# Shaping a nanobody against a death-on-curing toxin

The target is a death-on-curing family toxin from a type II toxin-antitoxin system of a Verrucomicrobiota bacterium.

Target sequence: MSESPFLYLTVEQIQALHAIAIEEFGGRPGLMDASNLQMAARVPYDVWLLDGGDIWEQAAAYAYSITHHPPYHDGNKRTALACALAFLDINGCDQHNFDEGNLFEAIGWLAKHELSRRAFAQYLRDAYDGTRGTWGEDTPEG

Starting nanobody (VHH): EVQLVESGGGVVQPGGSLRLSCVASRIIFRFGILAWYRQTPGNQRDWLATITPDSDTKYADSVKGRFTVSRDNAKNTVYLQMNSLRPEDTALYYCRDLIFKYWGQGTLVTVSS

In silico complex, binder last:
């Protein structure tokens, strides 16, 4: 992803996050579909390149790709959340106050097509800011 | 078991330079994504810079142009080169792995006028 100002997860890092998810939450380990894994690693870059997607839309693209085109036998929803959050972290968006239970519930809605990718991106942004969508009102470092 | 160890902190005058080191375990260095943070008393840890295994980097605006992160794969080590140091750079500096979520112990940097 040589032209993007963002850092991206590799296939190997997505697999590490999946292994962590299986260890913590259980389920059948193992890769079900290698093409879906390669897609998950690429789609966030394509969102930036083709659509001008911001960090939140790219994070949501990880989650969307993994839930709708599952790479693994089990643990896809947990892996989707972990990848979205790791992408935010590696790009400097600390989420020390995230309620991961609430985010995982939203992942469930995303997986069922009850929440759009764009709405999930906004949900991530709102959860990070801790406000009801007023992103710039309190200047970041006050 | 120790996964990340920072070193290289110390006392330096304003305008000076300092290089911090973070030695990682083989597994963390190969599969992790390493980042530098800093913390002043009473505040959250602030992200400064990230480096990937492929040596791609990203910096916080507050340090861009003054700080450089690099890696030495032969030594499983990531460096933070800090130039043009200011008193407000005084902090405890941490190395962190963003995949497995390990933190180092921190190394203290003091920039005193």
């Amino acid at each position: 992803m040589s032209e993007s100002p963002f850092l991206y997860l590799t296939v190997e890092q997505i697999q590490a996050l999946h292994a962590i998810a299986i260890e913590e939450f259980g389920g059948r380990p193992g890769l079900m579909d290698a093409s879906n894994l390669q897609m998950a690693a690429r789609v966030p870059y394509d969102v930036w390149l083709l659509d001008g997607g911001d960090i939140w839309e790219q994070a949501a693209a990880y989650a969307y790709s993994i839930t709708h085109h599952p790479p693994y036998h089990d643990g896809n929803k947990r892996t989707a959340l972990a990848c979205a959050l790791a992408f935010l972290d590696i790009n400097g968006c600390d989420q020390h106050n995230f309620d991961e239970g609430n985010l995982f519930e939203a992942i469930g809605w995303l997986a069922k097509h009850e929440l759009s990718r764009r709405a999930f991106a906004q949900y991530l942004r709102d959860a990070y800011d801790g406000t009801r969508g007023t992103w710039g009102e309190d200047t970041p470092e006050g | 078991e120790v996964q990340l160890v920072e070193s290289g902190g110390g006392v330096v005058q304003p305008g000076g330079s300092l290089r911090l080191s973070c030695v990682a375990s083989r597994i963390i260095f190969r599969f992790g994504i390493l980042a530098w943070y800093r913390q002043t008393p009473g505040n959250q840890r602030d992200w400064l810079a990230t480096i990937t295994p492929d040596s791609d980097t990203k910096y916080a605006d507050s340090v861009k142009g003054r700080f450089t992160v690099s890696r030495d794969n032969a030594k499983n080590t990531v460096y933070l080169q800090m130039n043009s140091l200011r008193p407000e750079d005084t902090a405890l500096y941490y190395c962190r792995d963003l995949i497995f979520k390990y933190w180092g112990q921190g190394t203290l940097v003091t920039v005193s006028s």

The site on the toxin joins two helical stretches, one bearing Q13, L17 and I20 and the other D89 and I90, with loops that include P5, L7 and H96. Numbering runs sequentially along each chain, without an antibody scheme, and residues below belong to the nanobody unless assigned to the target.

All structures are computed, as is every judgment that a change strengthens, weakens or maintains binding; nothing is measured. Each trial modifies the parent sequence, meaning the best design so far, and is compared with it.

## CDR1 and CDR3 against the helices

Trial 1 makes the substitution I33→L in CDR1, where isoleucine rests against target Q13 and I90. The variant ranks far worse, and its placement on the toxin is uncertain. Leucine has the same volume but branches farther from the backbone, so shape may matter here as well as hydrophobicity.

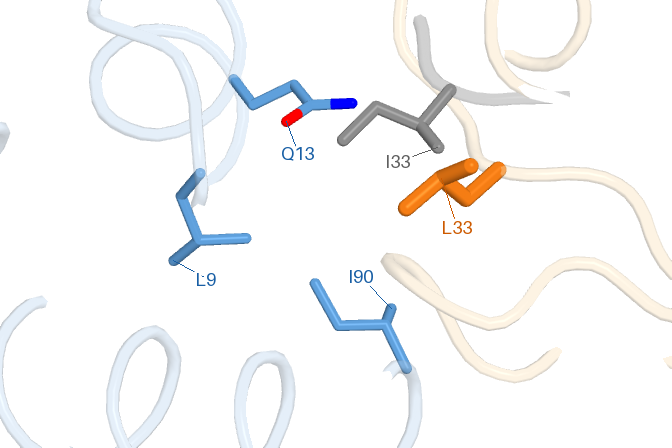
I33→L beside target L9, Q13 and I90, with the old side chain in gray, the new one in orange and target residues in blue. Only one of the repeated predictions is pictured each time, with dashes for its possible hydrogen bonds; some don't hold up in repeat predictions, and the text doesn't count them.

Trial 2 tries F100→I in CDR3, replacing a ring that lies against target I20. It ranks far worse, with no reliable binding geometry. A short, branched side chain probably cannot cover this nonpolar spot as the flat ring does.

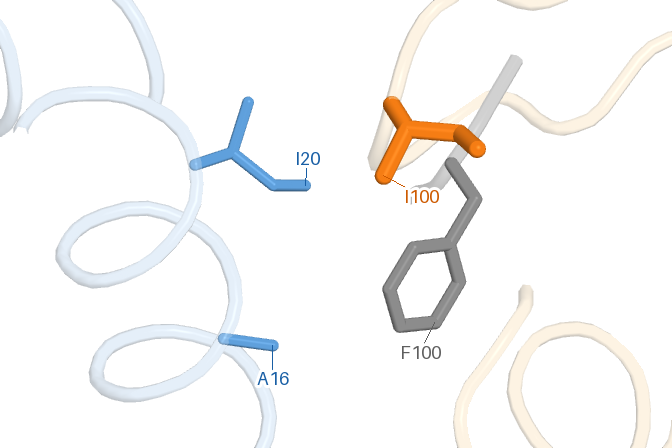
F100→I near target A16 and I20.

In trial 3, F100→L offers target I20 a different aliphatic partner. The result ranks worse than the parent sequence, again without a dependable pose. Leucine costs less than isoleucine, but both results suggest that the ring's breadth or reach is useful.

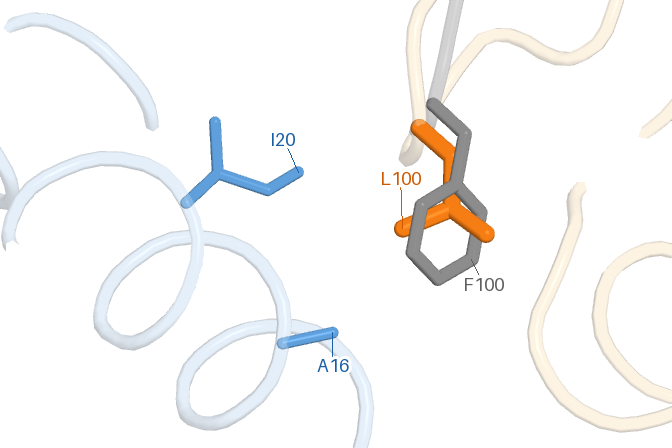
F100→L near target A16 and I20.

Trial 4 combines I33→W + R96→G. The isoleucine contacts target Q13 and I90, while R96 in CDR3 only grazes target H96. Together they rank far worse and leave the interface unresolved. Tryptophan may crowd the helices and glycine may loosen CDR3, but their effects cannot be separated.

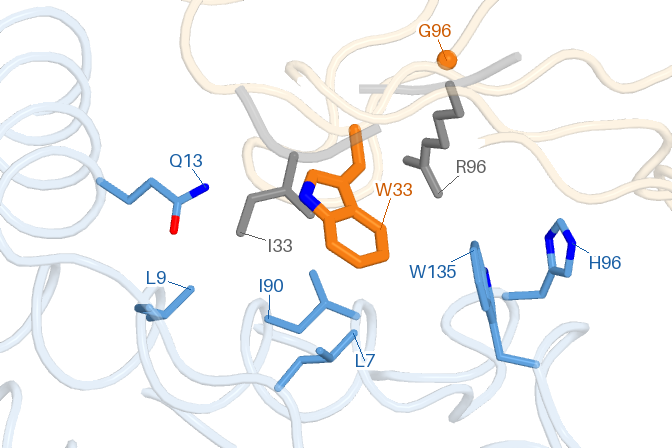
I33→W + R96→G among target L7, L9, Q13, I90, H96 and W135.

## CDR2 and CDR3 across the site

Trial 5 pairs T57→V + K101→E. T57 in CDR2 brushes target L7, and K101 in CDR3 forms a salt bridge with target D89. This design ranks far worse, and no trustworthy complex emerges. Repulsion between glutamate and the target's aspartate is a plausible cause, although the valine could also contribute.

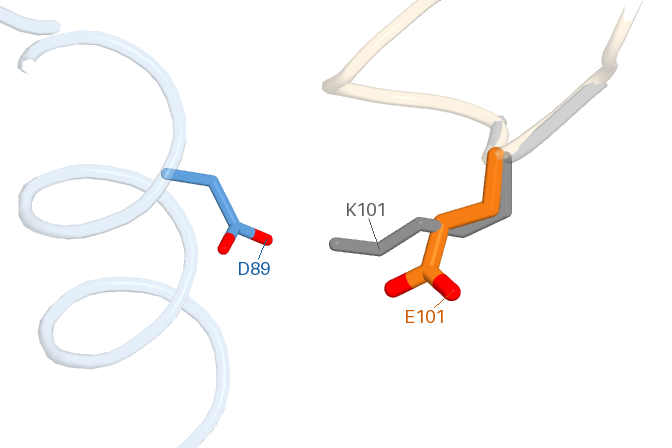
K101→E near target D89, with the variant laid onto the parent's pose.

Trial 6 introduces T57→Y + I99→F, changing both the light contact with target L7 and a CDR3 isoleucine that sits against target Q13 and L17. The pair ranks worse, and its contacts cannot be assigned with confidence. Either ring might be too bulky for its surroundings.

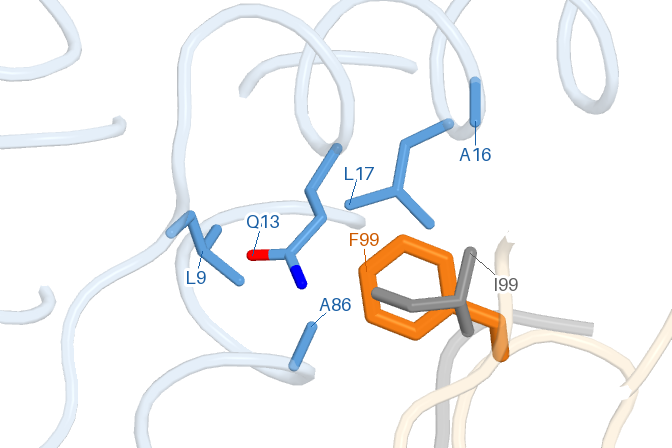
I99→F among target L9, Q13, A16, L17 and A86.

With T52→G, trial 7 removes a CDR2 side chain that leans on target L7. The design ranks worse and has no well-defined pose. Glycine offers nothing to pack with and frees the backbone, and either effect could account for the decline.

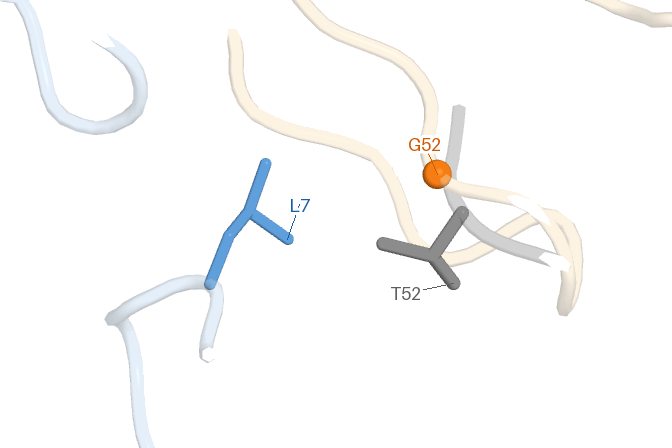
T52→G beside target L7.

Trial 8, I99→A, shortens the side chain facing target Q13 and L17. It ranks far worse, with the nanobody's position left in doubt. Because this substitution stands alone, it is more informative than trial 6: a methyl group appears too small to replace isoleucine's packing.

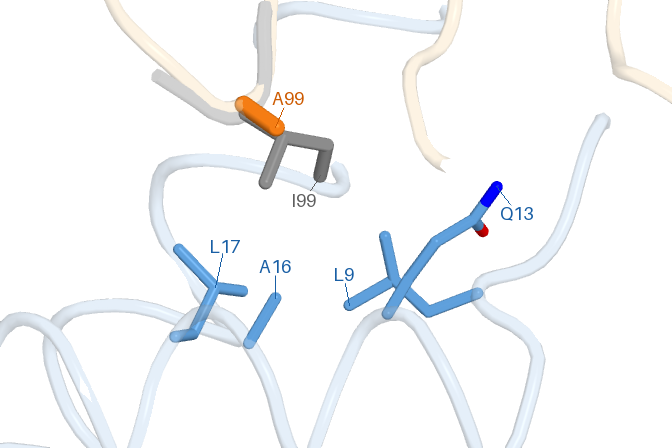
I99→A near target L9, Q13, A16 and L17, with the variant laid onto the parent's pose.

## The margins of CDR1 and CDR2

Trial 9 makes L34→M at a CDR1 position with no consistent target contact. The variant ranks worse and cannot be placed reliably. Contacts do not explain this; methionine may disturb the nanobody's own packing beneath the loop.

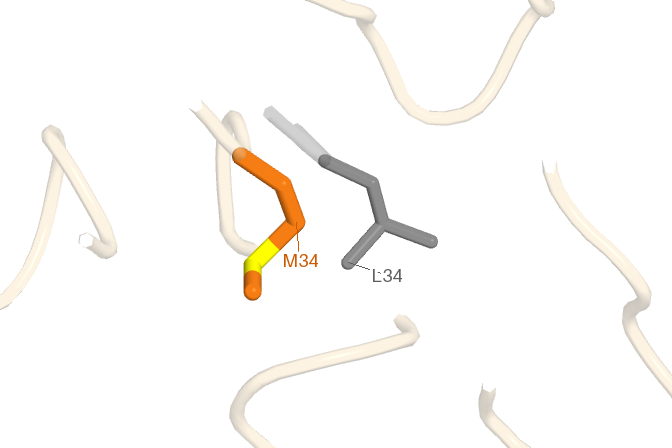
L34→M, with no target residue close enough to draw.

Trial 10 joins G32→A + D56→L. G32 in CDR1 lightly touches target Q13, and D56 in CDR2 skims target L7. The combination ranks far better and becomes the parent sequence. A32 has no steady contact and L56 still only skims target L7, but nanobody F31 gains a backbone hydrogen bond to target Q13. Alanine may steady CDR1 in a shape that allows this bond, while leucine removes a charge beside a nonpolar residue. Neither substitution can be credited alone.

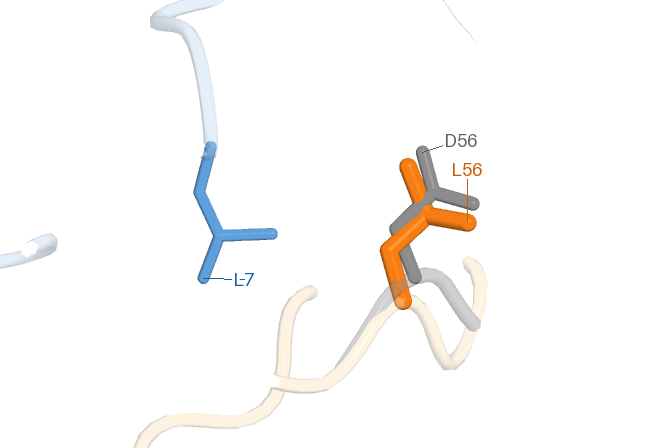
D56→L beside target L7.

## Around target residues 89 to 91

Trial 11 tests R96→Y, where the arginine now makes glancing contact with target D89 and H96. The substitution ranks far worse and yields no convincing arrangement of the two proteins. Such faint contacts explain little, but a positive charge near target D89, or arginine's support of CDR3, may matter.

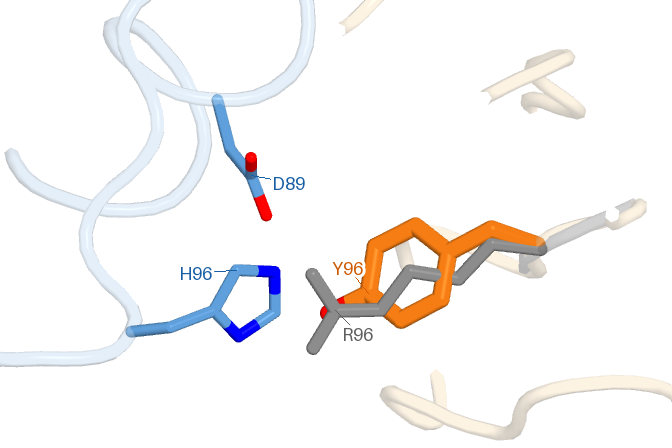
R96→Y near target D89 and H96, with the variant laid onto the parent's pose.

Trial 12 makes K58→R in CDR2. The lysine hydrogen-bonds to the backbone of target P5 and lies along target L7 and N91. Although the charge is kept, the design ranks far worse, and its interface is uncertain. Arginine's broad, planar tip may not fit where lysine's compact amine reaches the backbone.

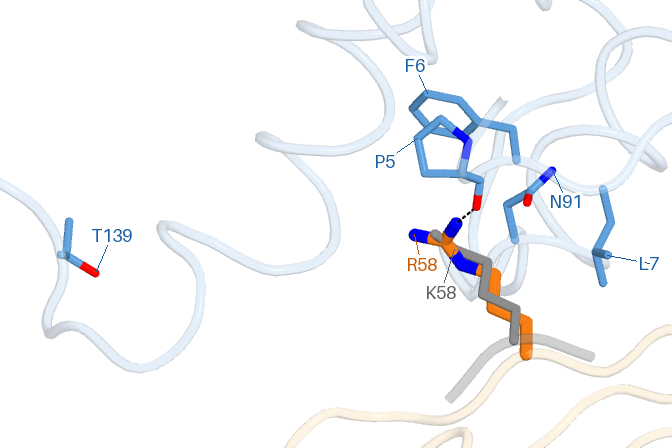
K58→R among target P5, F6, L7, N91 and T139.

Trial 13 applies I33→Y to the residue nestled against target Q13 and I90. Tyrosine ranks far worse, with no credible pose to inspect. Taken with the leucine result, this suggests a closely fitted space that tolerates neither extra bulk nor altered branching.

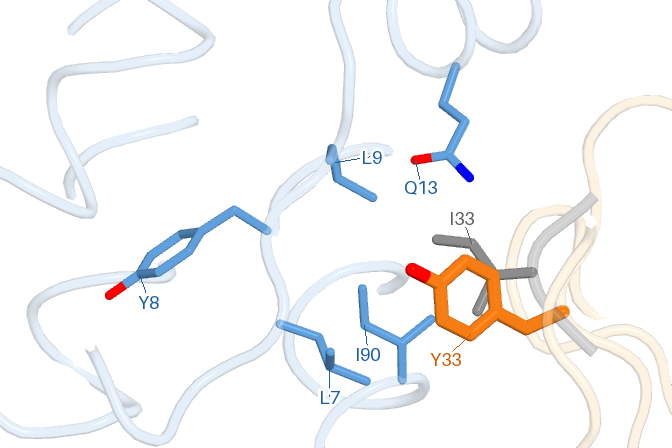
I33→Y among target L7, Y8, L9, Q13 and I90.

## Along target residues 10 to 16

In trial 14, D54→E lengthens a CDR2 side chain that has no stable target contact. It ranks better, and E54 joins A32 and L56 in the parent sequence. The glutamate just reaches target T10. Its extra methylene may permit a weak polar interaction, though so slight a contact is an incomplete explanation.

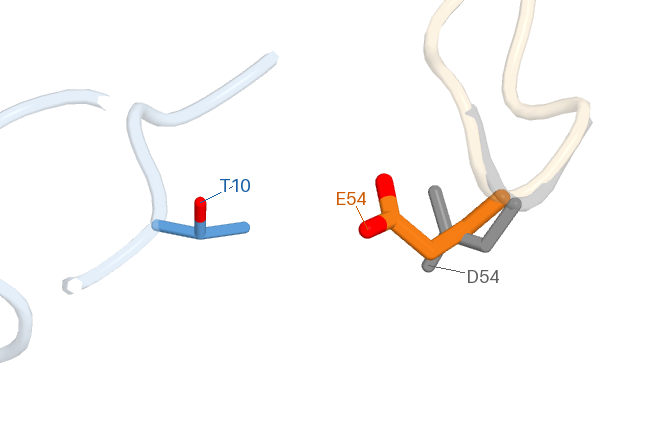
D54→E beside target T10.

Trial 15 couples I33→V + R96→W. I33 still presses on target Q13 and I90, while R96 is in marginal contact with target D89. The double substitution ranks far worse, and its binding geometry is unclear. Valine may underfill the space, and tryptophan trades a charge for bulk. Both readings fit the earlier variants at these positions, but this trial cannot distinguish them.

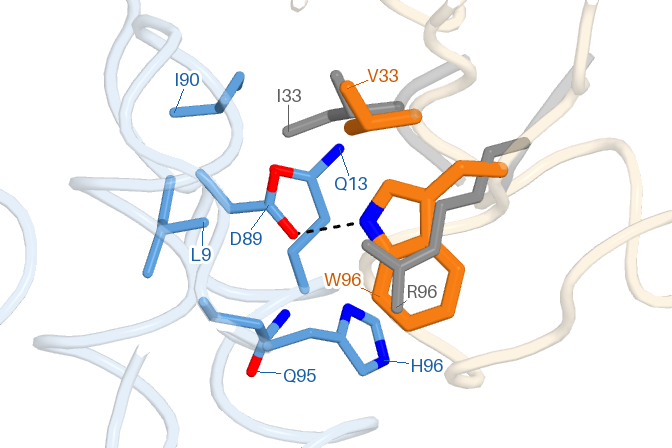
I33→V + R96→W among target L9, Q13, D89, I90, Q95 and H96.

Trial 16 makes F31→I in CDR1, where phenylalanine rests on target E12 and forms a backbone hydrogen bond to target Q13. The variant ranks better and is kept. I31 preserves both interactions, and neighboring R30 gains a salt bridge with target E12. The smaller side chain may give the arginine room to approach.

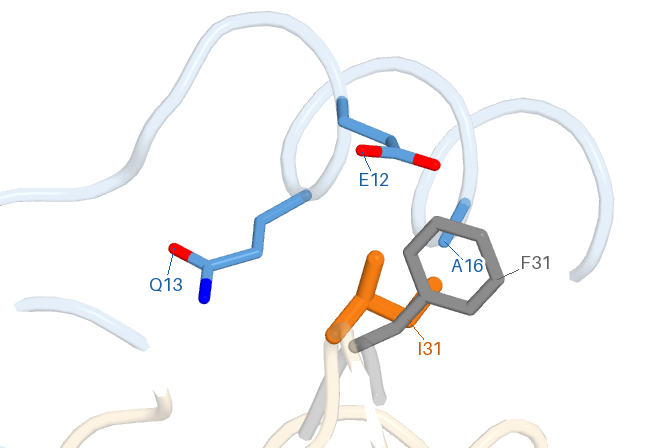
F31→I near target E12, Q13 and A16.

## The whole interface

The best design carries F31→I + G32→A + D54→E + D56→L. It ranks far better than the starting nanobody, and its interface is predicted with confidence.

Final sequence: EVQLVESGGGVVQPGGSLRLSCVASRIIFRIAILAWYRQTPGNQRDWLATITPESLTKYADSVKGRFTVSRDNAKNTVYLQMNSLRPEDTALYYCRDLIFKYWGQGTLVTVSS

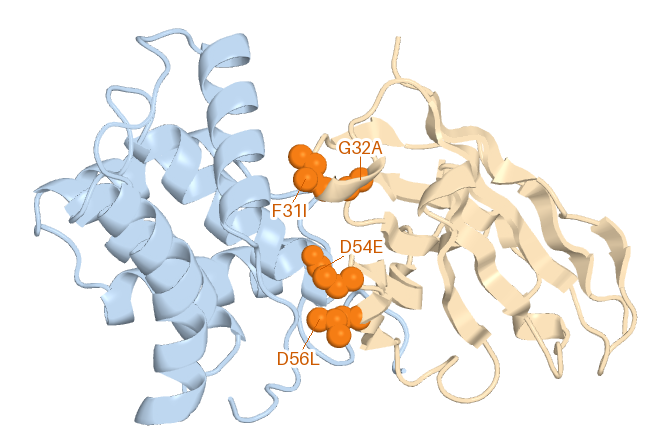
The final complex, with the target in pale blue, the nanobody in pale orange and side chains that differ from the start as orange spheres.

The predictions favor a closely fitted hydrophobic center: isoleucine at 33 against target Q13 and I90, isoleucine at 99 against target Q13, and phenylalanine at 100 over target A16 and I20. In CDR2 they favor threonine at 52 on target L7 and lysine at 58 reaching the backbone of target P5. Arginine is preferred at 96 and forms a salt bridge with target D89 in the final model, where K101 no longer shows one.

Several untested residues complete the modelled interface. Q44 meets target H96, W47 covers target N91 and G92, and L98 lies on target D89 and I90. T50 contacts target L7 and hydrogen-bonds to the backbone of target I90.

The predicted gains lie around the rim: isoleucine at 31, with R30 pairing with target E12; glutamate at 54 near target T10; and alanine at 32 together with leucine at 56. The predictions disfavor resizing or reshaping the central side chains, stripping the side chain from 52, replacing R96 and, less certainly, putting an acid near target D89. Even conservative substitutions such as I33→L, L34→M and K58→R are expected to weaken binding.